# Side chain by side chain: a minibinder for a YceI family protein

The target is a YceI family protein from Crocinitomicaceae.

Target sequence: MEIKTSNSTVNFTIKKLFFLTVEGKLPGVIGTVNWNENDLSTSNVELQIPLANLDTKNAKRNEHLKQKDFFNVAEYPKIVFSSNEITKENNQFWVNGLLMIAGTTNNIKFPFQLKDGNITGKLSLDRNDFKVGKIPSFIASNIVNITFNCLIS

Starting binder: MSLEELLKKFIKAVKNDDKDALKYFKELIKKFKEEDDDLDYDESEDSEQIKKNYKSLKGFVKFLIKERKGNEDSIEYAHKIIKKYIDLI

All structures and outcomes here are computed predictions, plausible but untested by experiment.

## 1. What does F60N do at an aromatic contact?

Binder Phe60, in helix 3, lies against target Pro136 and Phe138. Asparagine is smaller and polar.

Result: The variant ranks higher, and F60N is kept. Asn60 still meets target Phe138, while binder Leu57 gains contact with target Phe18 and binder Ile82 with target Phe138. Removing the ring may let these neighbors settle closer.

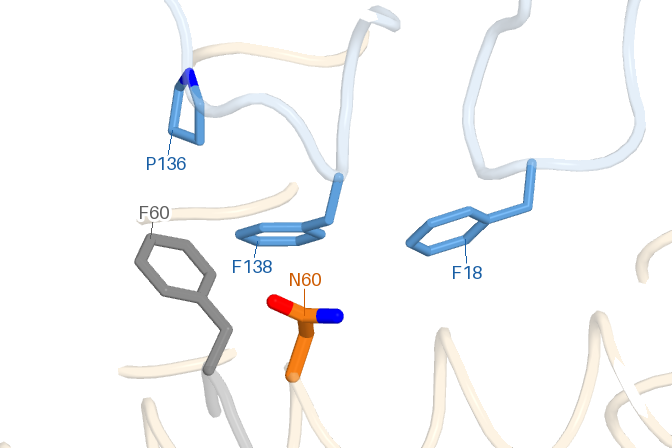
F60N beside target Phe18, Pro136 and Phe138, with the old side chain gray, the new one orange and target residues blue. The close-ups each come from a single predicted structure, whose polar contacts are dashed; the text goes by what most predictions agree on, which may be fewer bonds.

## 2. How does D40T/N53A fare?

Binder loop residue Asp40 hydrogen-bonds to target Thr21, backbone to backbone. Binder Asn53, in helix 3, touches target Phe18 and Phe19.

Result: This is a predicted gain, and both changes carry forward. Thr40 preserves the backbone pairing and adds a hydrogen bond to target Glu23, while Ala53 rests on target Phe18. Threonine probably relieves repulsion from that glutamate, and alanine may suit the aromatic surroundings, but their effects cannot be separated.

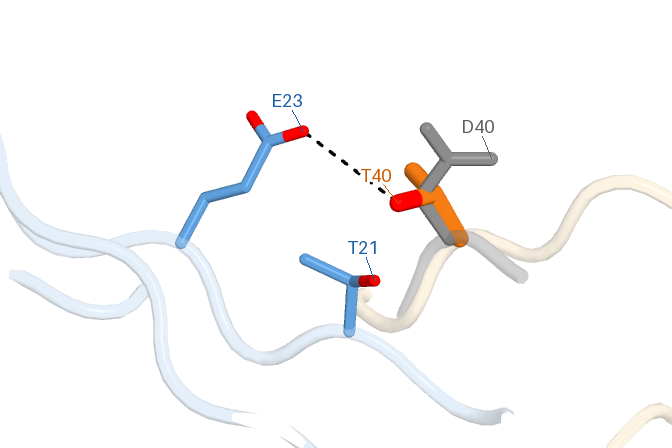
D40T with target Thr21 and Glu23.

## 3. What comes of F32I/D38F?

Binder Phe32, in helix 2, contacts target Leu17 and Leu20. Binder loop residue Asp38 touches target Lys57 and Asn58 and forms a salt bridge with target Arg61.

Result: The calculation favors the pair, so both stay. Ile32 only grazes the target, and Phe38 lies against target Lys57. Binder Tyr41 gains target Phe19, while binder Leu39 loses target Leu20. A ring can pack along lysine's hydrocarbon stem, but the contacts do not clearly explain the gain.

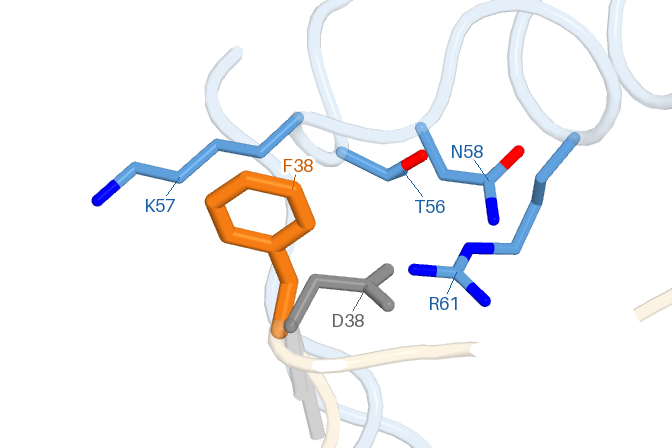
D38F with target Thr56, Lys57, Asn58 and Arg61.

## 4. What happens with E45L/I50G?

Binder Glu45, in a loop, forms a salt bridge with target Lys15. Binder Ile50, in helix 3, leans on target Phe19.

Result: The pair is predicted to be advantageous and joins the best design so far. Leu45 now covers target Phe19, which Gly50 hardly reaches, and binder Ile29, Ile32 and Leu39 all gain contact with target Leu20. The binder seems to reseat itself around this hydrophobic stretch.

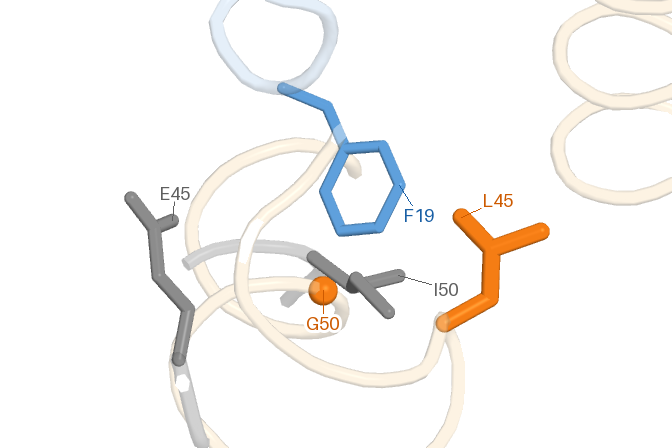
E45L/I50G near target Phe19, with the old binder laid onto the new pose.

## 5. Where does D36A/L57Y lead?

Binder loop residue Asp36 hydrogen-bonds to target Asn58 and pairs its charge with target Arg61. Binder Leu57, in helix 3, touches target Leu17 and Phe18.

Result: The variant ranks far lower and is dropped. The model cannot place it reliably, so its contacts are unknown. Lost polar bonds, crowding by tyrosine, or both could be responsible.

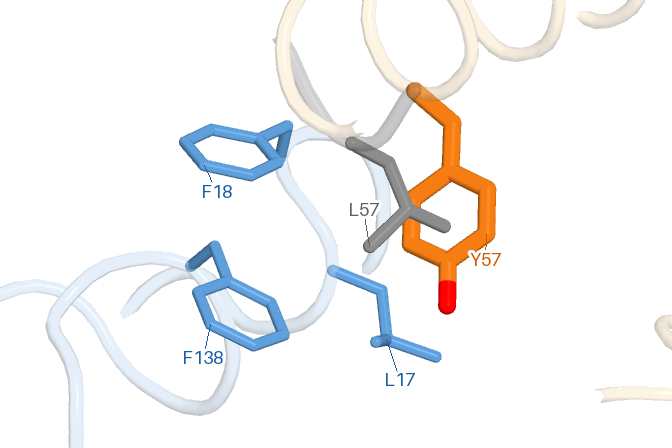
L57Y with target Leu17, Phe18 and Phe138.

## 6. How does N60L compare?

Binder Asn60 sits against target Phe138. Leucine has a similar size but is nonpolar.

Result: The predicted loss is large, so asparagine stays. Leu60 finds no consistent partner, binder Ile29 and Leu57 lose target Leu17, and binder Ala53 loses target Phe18. Since asparagine outranks both phenylalanine and leucine, this position may prefer a compact polar group despite its aromatic neighbor.

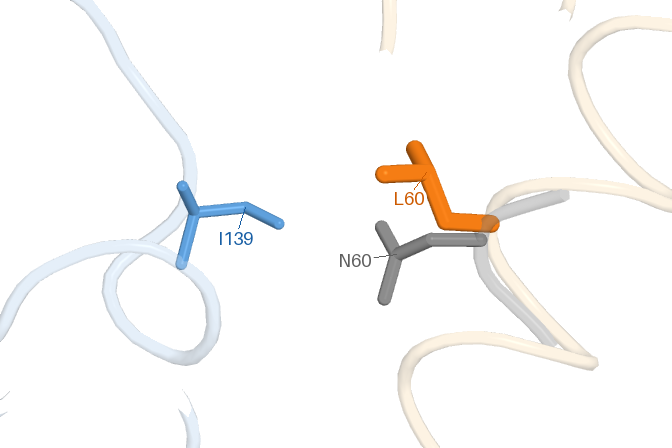
N60L near target Ile139, with the old binder laid onto the new pose.

## 7. What is the effect of E43Y/Q49M?

Binder loop residue Glu43 only brushes target Phe19, while binder Gln49, in helix 3, packs against that ring.

Result: The pair is disfavored and set aside. Tyr43 reaches target Phe19, but Met49 makes little contact. Binder Leu57 trades target Leu17 and Phe18 for Phe138, and binder Ile89 loses target Lys16. The new aromatic contact may not repay the packing lost elsewhere.

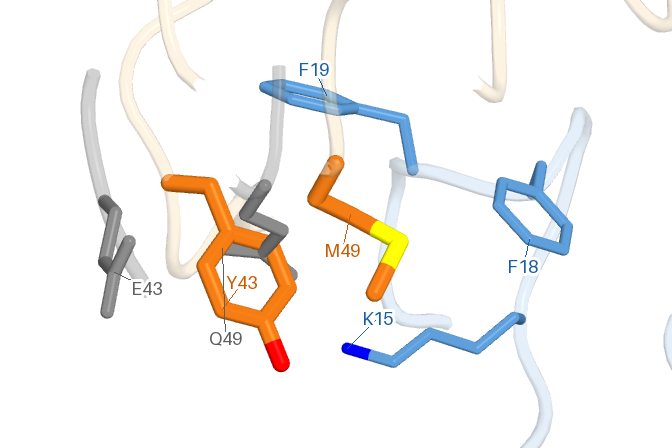
E43Y/Q49M with target Lys15, Phe18 and Phe19.

## 8. What does L57M do?

Binder Leu57 rests on target Leu17 and Phe18. Methionine is also hydrophobic, but longer and unbranched.

Result: The change is predicted to be tolerated, ranking about level, and leucine is retained. Met57 holds both partners and also reaches target Phe138. A flexible chain apparently fits, but an added contact need not improve a design.

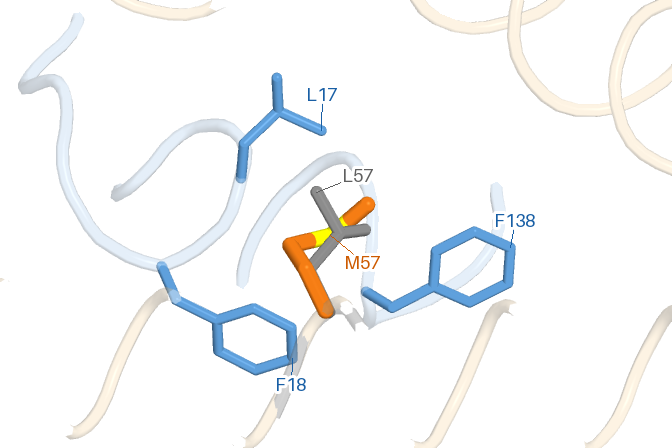
L57M with target Leu17, Phe18 and Phe138.

## 9. How does the interface respond to A53L?

The methyl group of binder Ala53 meets target Phe18 and Phe19.

Result: Leucine is strongly disfavored and is not kept. It touches both rings and adds target Leu17, so the contacts alone do not explain the drop. Its bulk may keep helix 3 from sitting closely against the target.

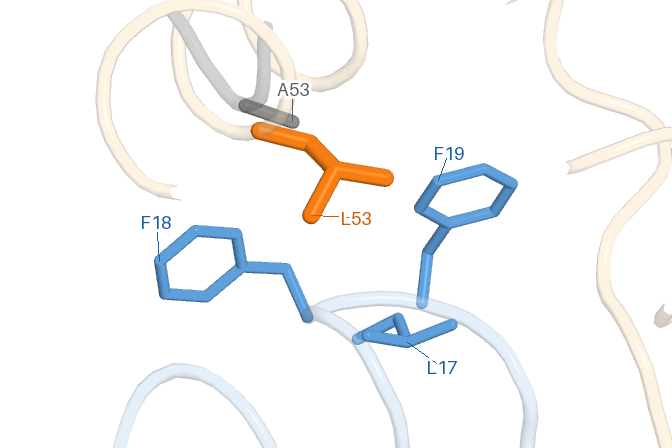
A53L with target Leu17, Phe18 and Phe19, the old binder laid onto the new pose.

## 10. What about D42E/A53K?

Binder loop residue Asp42 forms a salt bridge with target Lys15, and binder Ala53 faces target Phe18 and Phe19.

Result: The pair is predicted to be very damaging and is discarded. No dependable binding arrangement emerges. A long, charged lysine among hydrophobic groups is a plausible cause, consistent with position 53 needing to be small, though the longer acid at 42 may contribute.

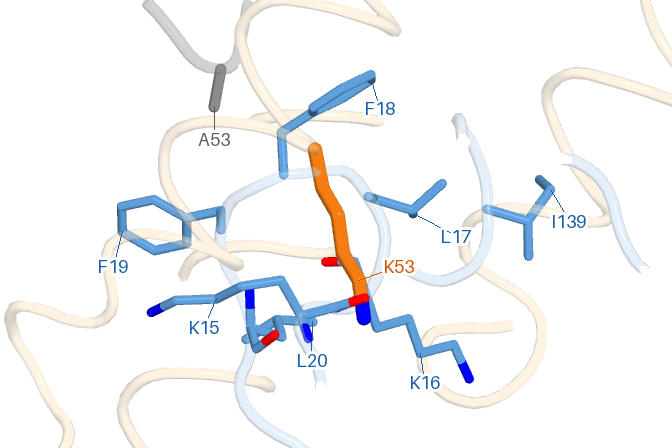
A53K laid onto the earlier design's pose, with target Lys15 through Leu20 and Ile139.

## 11. What does the extra carbon of D36E do?

Binder Asp36 bonds with target Asn58 and Arg61. Glutamate carries the same charge on a longer chain.

Result: The variant ranks much lower, and aspartate remains. Glu36 keeps both interactions, but binder Asp42 loses its salt bridge to target Lys15, and binder Asp87 its backbone hydrogen bond to target His64. Accommodating the extra length may shift the binder enough to disturb distant contacts.

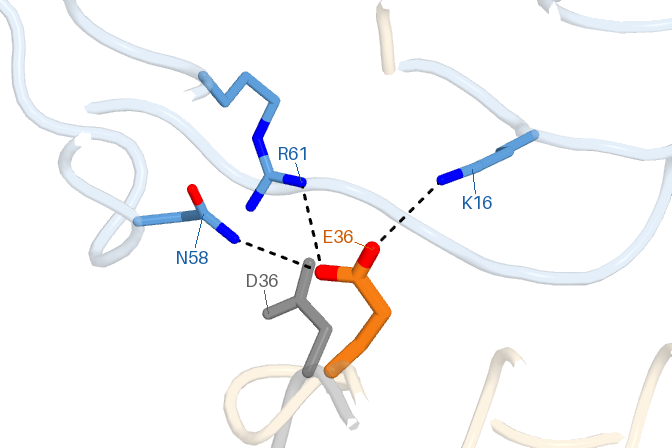
D36E with target Lys16, Asn58 and Arg61.

## 12. What happens when L45E restores the starting residue?

Binder Leu45 lies on target Phe19. This change brings back glutamate while leaving binder Gly50 in place.

Result: A large predicted loss follows, so leucine stays. Glu45 scarcely meets target Phe19 and does not recover its salt bridge. Binder Leu57 gains target Phe138, but contacts with target Leu17 and Leu20 thin out. This isolates the value of Leu45 in the current design, where it probably steadies the surrounding packing.

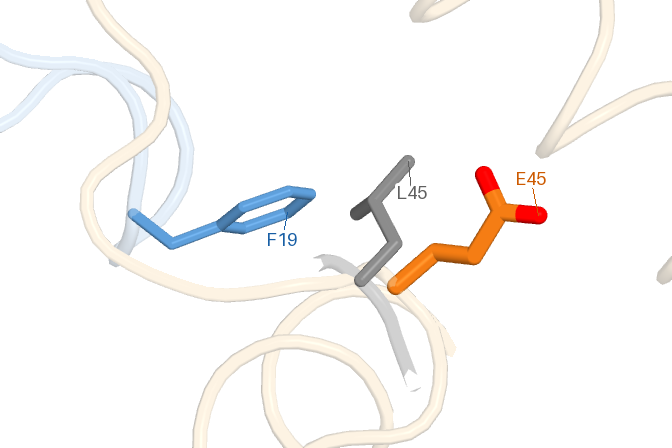
L45E beside target Phe19.

## 13. How does L39Y play out?

Binder loop residue Leu39 nestles against target Leu20 and Val22, both on a strand.

Result: Tyrosine ranks lower and is not adopted. It keeps those contacts and hydrogen-bonds to target Lys16 and Arg61, while binder Leu57 loses target Phe18. The new bonds may not offset the cost of fitting a larger, partly polar side chain.

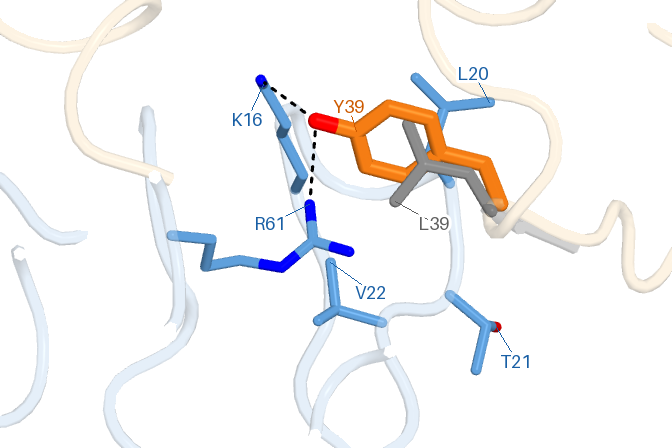
L39Y with target Lys16, Leu20, Thr21, Val22 and Arg61.

## 14. What does L39Q bring to the same position?

Here polar glutamine replaces binder Leu39 against target Leu20 and Val22.

Result: The calculation strongly disfavors it, leaving leucine in place. Gln39 only skims the strand, binder Asp42 loses target Lys15, and binder Leu57 moves from target Leu17 and Phe18 to Phe138. Together with tyrosine, this suggests a site for a medium-sized, nonpolar side chain.

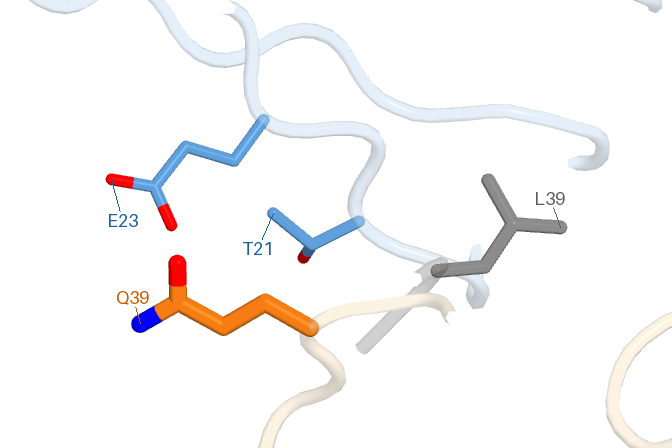
L39Q near target Thr21 and Glu23, with the old binder laid onto the new pose.

## 15. What follows from D42W/G50I?

Binder Asp42 pairs with target Lys15, and binder Gly50 has only marginal contact with target Phe19.

Result: The variant ranks far below the best design so far and is dropped. Its position on the target is uncertain. Tryptophan cannot form the salt bridge, and the restored isoleucine might compete with binder Leu45 for space; either could matter.

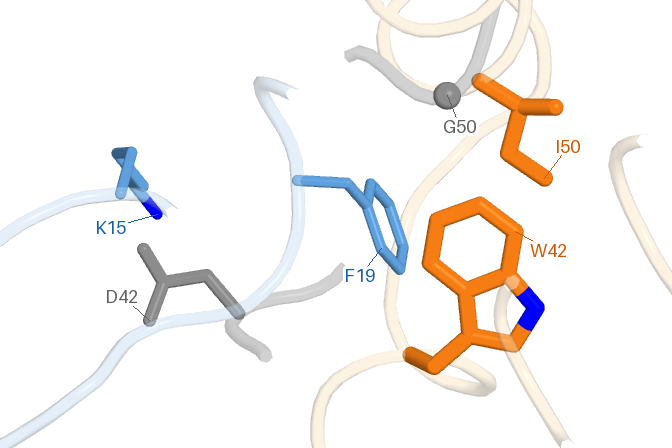
D42W/G50I laid onto the earlier design's pose, with target Lys15 and Phe19.

## 16. Where does E43Y/L64P rank?

Binder Glu43 is at the fringe of target Phe19, while binder Leu64, in helix 3, contacts target Phe138.

Result: This is a large predicted loss, and neither change is kept. The model settles on no trustworthy complex. Proline lacks the backbone hydrogen that a helix uses for bonding and may distort helix 3, although E43Y is never tested alone.

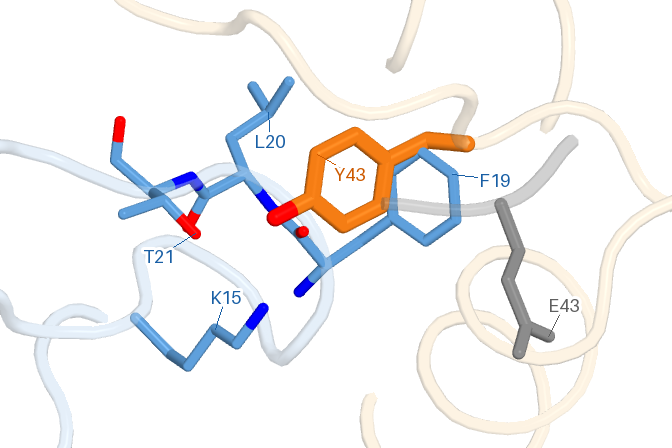
E43Y laid onto the earlier design's pose, with target Lys15, Phe19, Leu20 and Thr21.

## 17. What does Y85I/I89Q do at the binder's C-terminus?

Binder Tyr85, in helix 4, covers target Ile135, Pro136 and Ile139. Binder Ile89 tucks among target Ile14, Lys16, Arg61, Ile135 and Ala140, with a backbone hydrogen bond to that arginine.

Result: The pair is predicted to be highly damaging and is rejected. The binder cannot be positioned with confidence. Losing the broad ring and making the last side chain polar probably undermine hydrophobic packing, in unknown proportions.

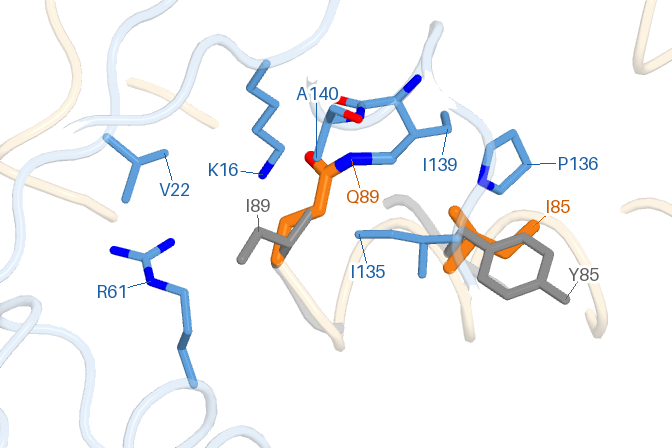
Y85I/I89Q with target Lys16, Val22, Arg61, Ile135, Pro136, Ile139 and Ala140.

## 18. How does F38A/I89E turn out?

Binder Phe38 lies along target Lys57, and binder Ile89 occupies the site lined by target Ile14, Ile135 and Ala140.

Result: The variant ranks lower and is not carried forward. Ala38 still touches target Lys57. Glu89 keeps the backbone bond to target Arg61 but loses the packing, and binder Leu88 loses target Phe70. That suggests a cost at the terminus, though F38A may share it.

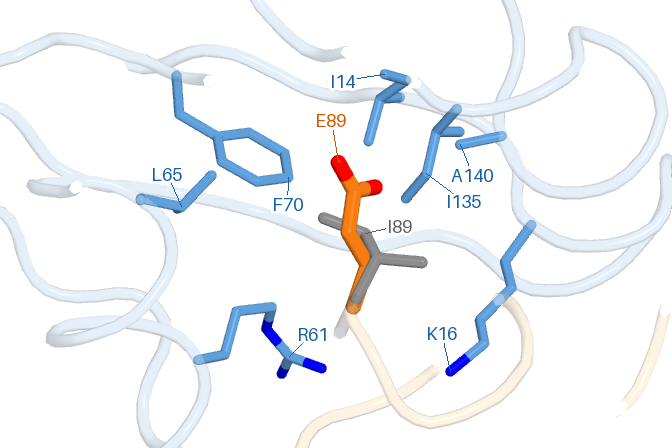
I89E with target Ile14, Lys16, Arg61, Leu65, Phe70, Ile135 and Ala140.

## The best design

Variant 4 is the overall best. It carries F32I/D38F/D40T/E45L/I50G/N53A/F60N, ranks far above the start and has a confidently predicted interface.

Final binder: MSLEELLKKFIKAVKNDDKDALKYFKELIKKIKEEDDFLTYDESLDSEQGKKAYKSLKGNVKFLIKERKGNEDSIEYAHKIIKKYIDLI

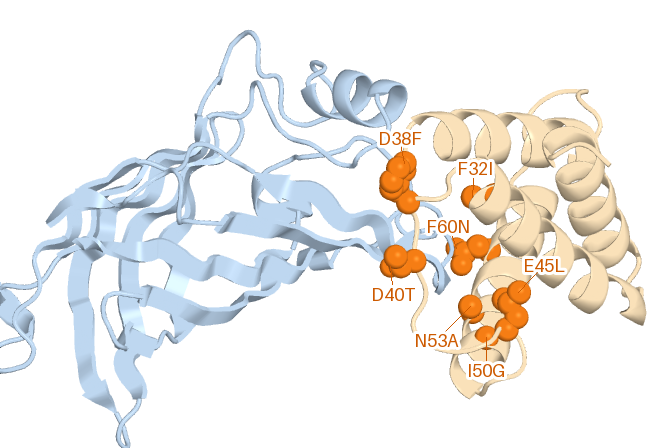
The final complex, with the target pale blue, the binder pale orange and side chains that differ from the start as orange spheres.

## What this target wants from a binder

The predictions favor closely fitted hydrophobic cover for target Leu17 through Leu20 and Val22. On the binder, that means leucine at 39 and 45, a small alanine at 53, and leucine or methionine at 57, supported by Ile29 and Tyr41.

A second patch spans target Ile135 to Ala140. Here the favored binder offers aromatic Tyr85, aliphatic Leu64 and Ile89, and polar Asn60, with Leu88 nearby on target His64 and Phe70.

Polar contacts complete the modelled fit: the short binder Asp36 meets target Asn58 and Arg61, binder Asp42 meets target Lys15, and neutral binder Thr40 pairs its backbone with target Thr21.

On the binder, the predictions argue against bulk at 53, a longer acid at 36, polar groups at 39, an acid at 45 and large hydrophobic residues at 60. Paired changes also caution, less firmly, against proline in helix 3 and a polar residue at 89. Several variants add local contacts yet rank lower, so judge each change by the fit of the whole interface.